# Nanobody variants against a GCN5 family acetyltransferase

Target, a GCN5 family acetyltransferase from Gammaproteobacteria: MKVHFFEDNQDVPLVLDVLRQLRPQYDRGALQAQITKQMAQGYQVVYVKSGDQVMGVAGFVVSEKLAWGKAIYVDDLVTAEQHRSKGVGECLIDWLKAYAKAQGCKQLHLDSGVQRFAAHKFYLREGFHIASHHFSMTEIK

Starting nanobody, numbered sequentially rather than by an antibody scheme: QLQLVESGGGLVQAGGSMRLSCAASRNTYNVVVGWHRQAPGKQRELVAKIIARVIDYADSVKGRFTISRDNTKNTVYLQMNSLKVEDTAVYYCAAFDLDTNQDYWGQGTQVTVSS

All structures and binding effects were computed and would need to be confirmed by experiment.

## CDR3 and the target's helical surface

The first variant carried L98→P in the binder's CDR3, where leucine had rested against target helix residues W95, A98 and Y99. The replacement was predicted to help binding greatly, and this variant became the incumbent, the design on which subsequent replacements were made. Proline touched only W95, while in CDR1 binder Y29 and N30 traded their hydrogen bonds for new ones to target E7 and the F5 backbone, respectively. Proline may have stiffened CDR3 in a shape that seated the nanobody better.

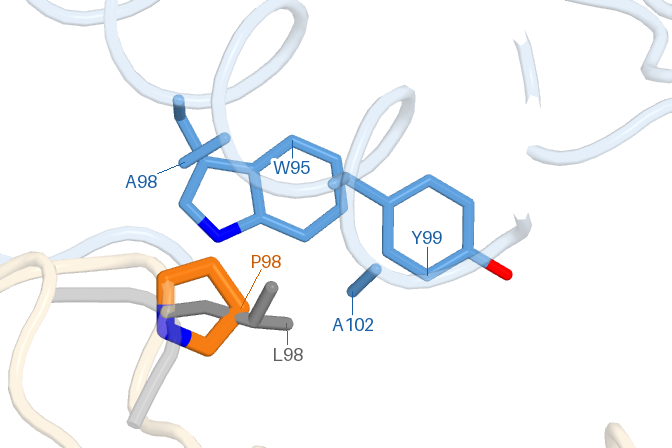
Binder L98→P beside target W95, A98, Y99 and A102, with the old side chain gray, the new one orange and target residues blue. In every panel, a dashed line is a polar contact in that particular model; a bond that most other predictions lack is treated as absent in the text.

## CDR1, CDR3 and the target's N-terminal strand

N30→D/D99→N changed two binder residues that hydrogen-bonded to the target backbone, at F5 and V3 respectively. Predicted binding was stronger, and both replacements were carried forward. The backbone bonds persisted, D30 added packing and a hydrogen bond with target H4, and N99 added contact with target K2. A fuller grip on the strand probably helped, although this comparison could not divide the credit.

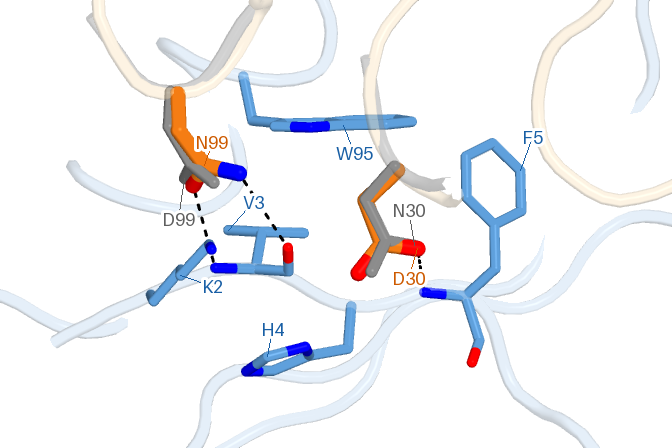
Binder N30→D/D99→N with target K2, V3, H4, F5 and W95.

Y29→E/D30→T replaced the binder's tyrosine bonded to target E7 and its aspartate bonded to target H4 and F5. In the model, this variant looked like a far worse binder than the incumbent. E29 found no stable partner, T30 lay against target K2 and H4 without hydrogen bonds, and binder R53 lost its salt bridge to E7. Repulsion between E29 and E7 may have compounded these losses.

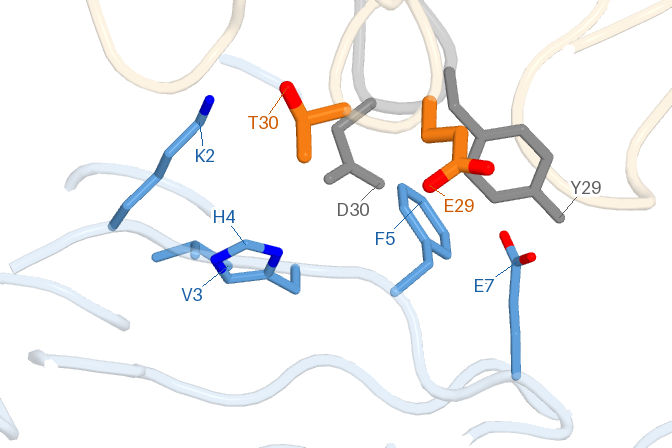
Binder Y29→E/D30→T with target K2, H4, F5 and E7.

D30→Y/V54→T altered the same aspartate and a CDR2 valine that grazed target Q44, Y99 and Q103. The computed association was weaker than the incumbent's. T54 gained a hydrogen bond to Q44, but Y30 merely leaned on target H4 and F5, suggesting that aromatic packing was a poor substitute for the aspartate's hydrogen bonds.

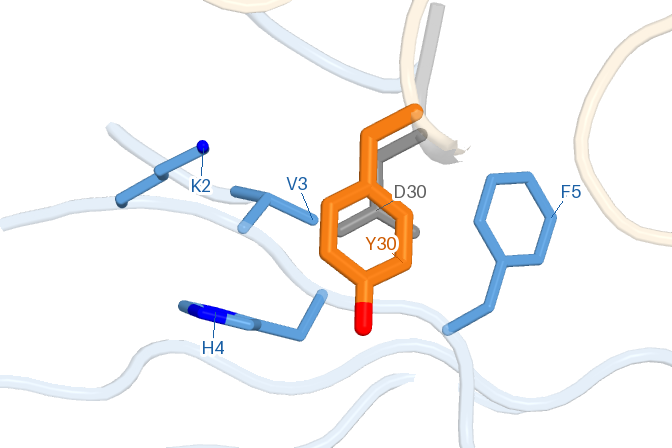
Binder D30→Y with target K2, V3, H4 and F5.

N99→D restored the binder's starting residue where asparagine touched target K2 and V3 and bonded to the V3 backbone. Predicted binding trailed that of the incumbent. D99 formed a salt bridge with K2, yet binder D30 lost its hold on target H4 and F5. The new charge pair apparently did not repay the loss of asparagine.

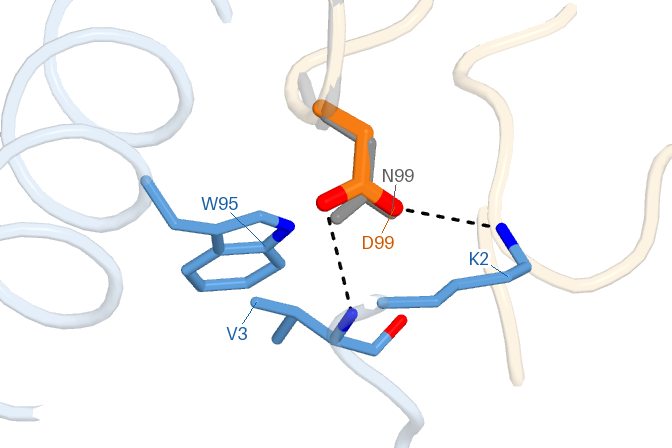
Binder N99→D with target K2, V3 and W95.

## Contacts spanning the strand and helix

D30→F/P98→L removed the binder's aspartate at target H4 and F5 and its proline at target W95. This variant was expected to bind far less avidly than the incumbent. It could not be placed reliably on the target, so no contacts explained the result, although the earlier comparison at binder position 98 had also favored proline.

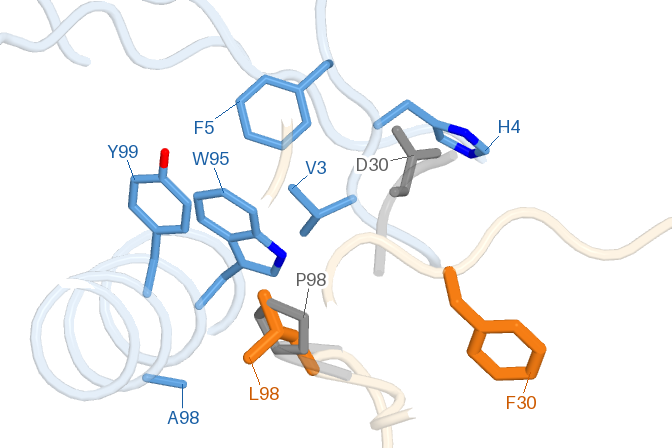
Binder D30→F/P98→L with target H4, F5, W95, A98 and Y99.

F96→V/N99→H replaced a CDR3 phenylalanine lying on target A98 and A102, along with the asparagine at target K2 and V3. The pair was predicted to hurt binding severely. V96 reached only A102, H99 kept the asparagine's contacts and added target W95, and binder D30 disengaged from the strand. Reduced helix coverage by residue 96 and the lost D30 bonds may both have mattered, despite some new packing elsewhere.

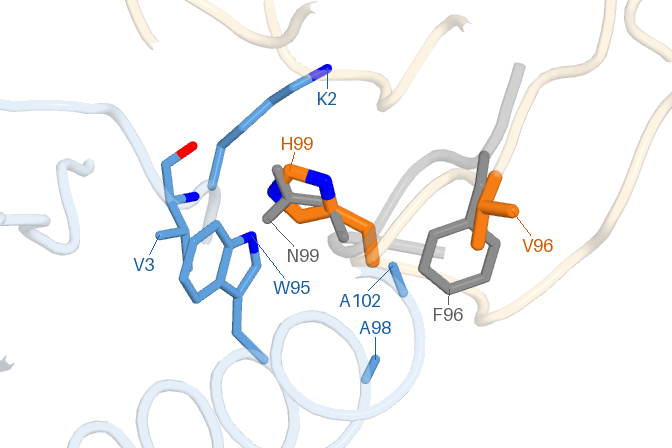
Binder F96→V/N99→H with target K2, V3, W95, A98 and A102.

D30→R/V32→G changed the CDR1 aspartate at target H4 and F5 and a nearby valine that only brushed target A102. Computed binding was much weaker than the incumbent's. No dependable pose emerged, so any role for arginine's bulk and charge or glycine's flexibility remained conjecture.

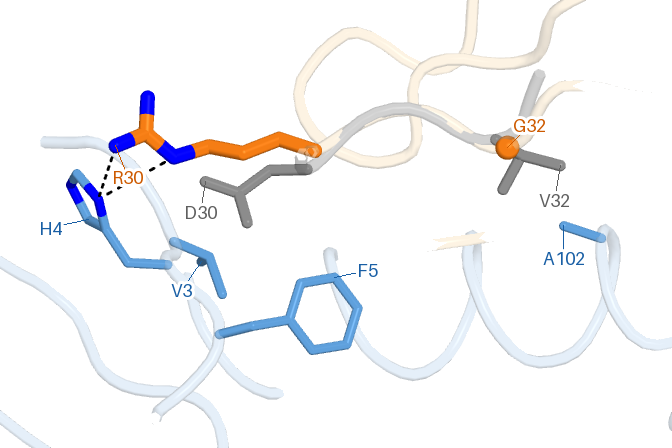
Binder D30→R/V32→G with target V3, H4, F5 and A102.

N99→F put an aromatic ring in place of the binder's asparagine beside target K2 and V3. The modelled variant looked like a worse binder than the incumbent. F99 contacted target M1, K2 and V3, and binder P98 gained helix contacts, but the hydrogen bond to the V3 backbone disappeared. That bond may have been worth more than the added packing.

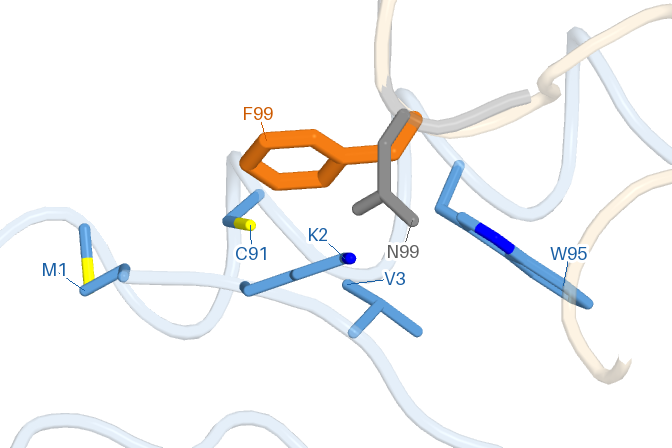
Binder N99→F with target M1, K2, V3, C91 and W95.

F96→W/N99→E enlarged the binder's ring on target A98 and A102 and placed an acid at the position touching target K2 and V3. The predicted association was far weaker than the incumbent's. The pose was too uncertain to show whether either replacement was chiefly responsible.

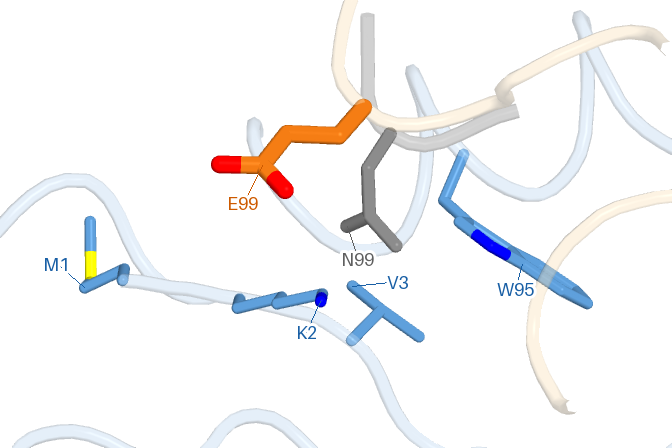
Binder N99→E, laid onto the earlier design's pose, with target M1, K2, V3 and W95.

V32→I/N101→K changed two binder residues in marginal contact with target A102 and A98, respectively. Predicted binding surpassed that of the incumbent, and both replacements were retained. I32 settled against target Y99 and binder K101 against target A98, although target E7 lost its hydrogen bond to binder Y29 and its salt bridge to binder R53. The longer side chains plausibly filled space along the helix, but neither was tested alone.

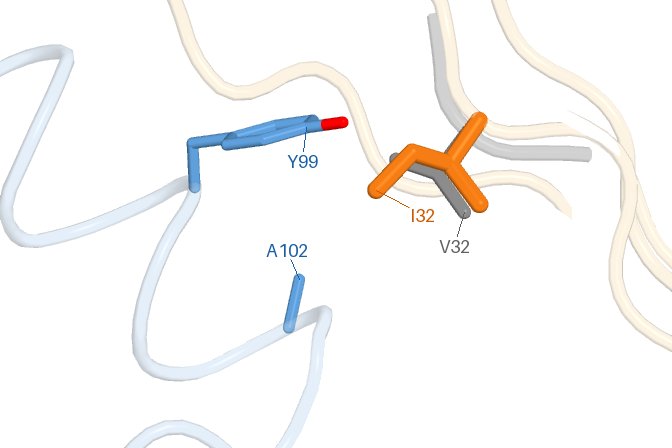
Binder V32→I with target Y99 and A102.

I51→Y/F96→R replaced two hydrophobic binder residues, the CDR2 isoleucine against target F5 and Y99 and the phenylalanine against target A98 and A102. The variant was expected to bind much less avidly than the new incumbent. No trustworthy pose was available to explain this, though larger, more polar side chains may have fitted these nonpolar contacts poorly.

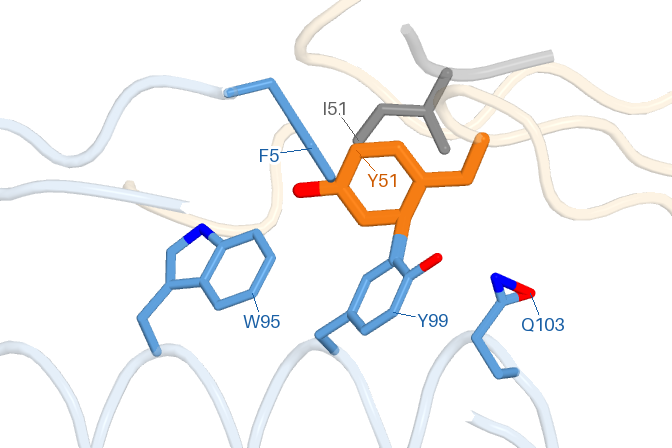
Binder I51→Y with target F5, W95, Y99 and Q103.

## Around target K2, E7, Q44 and A98

Y29→S/D30→R exchanged the binder's tyrosine, now resting on target F5 and E7, and its aspartate bonded to target H4 and F5. The pair was predicted to impair binding greatly. S29 scarcely reached the target, and R30 touched H4 without hydrogen bonding while approaching the positive charge of target K2. These changes probably outweighed a new salt bridge from binder K101 to target D94 and the separation of binder R26 from the like-charged K2.

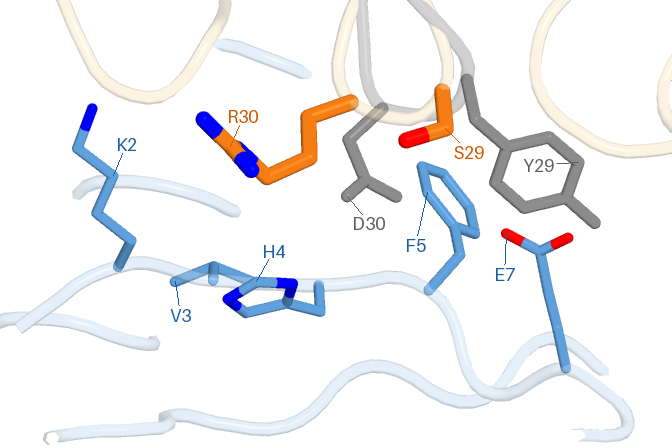
Binder Y29→S/D30→R with target K2, H4, F5 and E7.

V54→E/F96→D introduced acids where the binder's valine skimmed target Q44, Y99 and Q103 and its phenylalanine covered target A98 and A102. Computed binding was far weaker than the incumbent's. E54 lay against Q44, but D96 made only glancing contact with A102. A short, charged side chain was probably ill suited to the two alanines, although E54 could also have contributed.

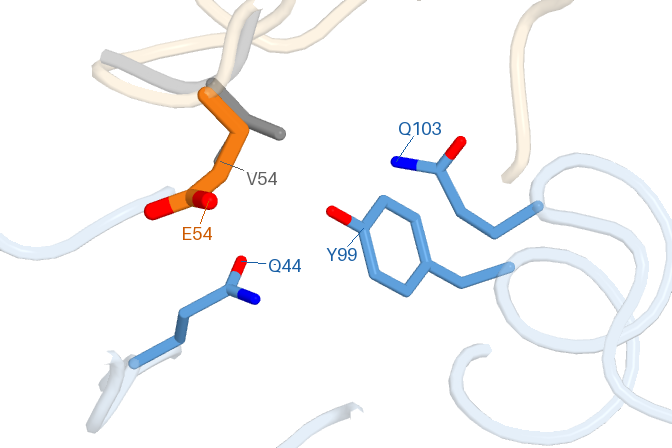
Binder V54→E with target Q44, Y99 and Q103.

Y29→F removed the hydroxyl from the binder's ring beside target F5 and E7. In the model, this variant looked like neither a better nor a worse binder than the incumbent, which was kept. F29 still touched E7, and binder K101 gained a salt bridge to target D94. The hydroxyl, no longer bonded to E7 in the incumbent, appeared dispensable.

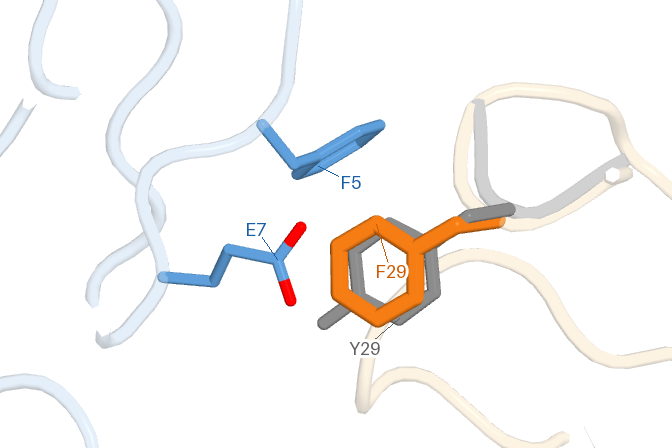
Binder Y29→F with target F5 and E7.

N99→D/K101→Q altered the binder's asparagine at target K2 and V3 and its lysine at target A98. The predicted association was weaker than the incumbent's. Q101 still touched A98, while D99 kept the K2 contact and V3 backbone bond but no longer packed against V3. These small shifts explained little, though the result agreed with the earlier preference for asparagine over aspartate.

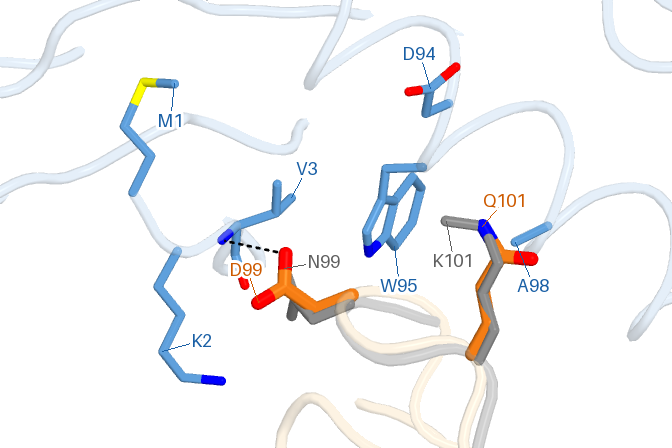
Binder N99→D/K101→Q with target K2, V3, D94, W95 and A98.

## The interface as a whole

The best-ranked design carried N30→D/V32→I/L98→P/D99→N/N101→K and was predicted to bind far better than the starting nanobody.

Its sequence: QLQLVESGGGLVQAGGSMRLSCAASRNTYDVIVGWHRQAPGKQRELVAKIIARVIDYADSVKGRFTISRDNTKNTVYLQMNSLKVEDTAVYYCAAFDPNTKQDYWGQGTQVTVSS

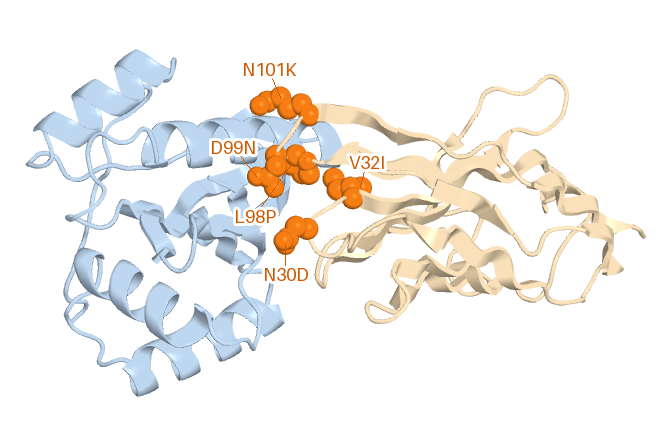
The whole final complex, with the target pale blue, the binder pale orange and side chains that differ from the start as orange spheres.

The predictions favored a binder that combined hydrogen bonds to the target's N-terminal strand with packing against its helix. Along the strand, they preferred short polar side chains: binder D30 for target H4 and the F5 backbone, and neutral N99 for target K2 and the V3 backbone. Tyrosine and phenylalanine served about equally at binder position 29, beside target E7.

On the helix, the clearest preference was for binder P98 against target W95. The favored design also set binder F96 on target A98 and A102, and binder I51 on target F5 and Y99, while binder I32 and K101, supported only as a pair, extended the packing. Binder K49 bonded to target A102 and Q103, and binder A52 touched target F5, but neither was varied.

The predictions argued directly against leucine at binder position 98 and aspartate or phenylalanine at 99. Every variant that gave up binder D30 or F96, or the ring at position 29, also ranked lower, though always alongside a second replacement. They thus favored preserving these contacts over trading them for an extra salt bridge or packing elsewhere.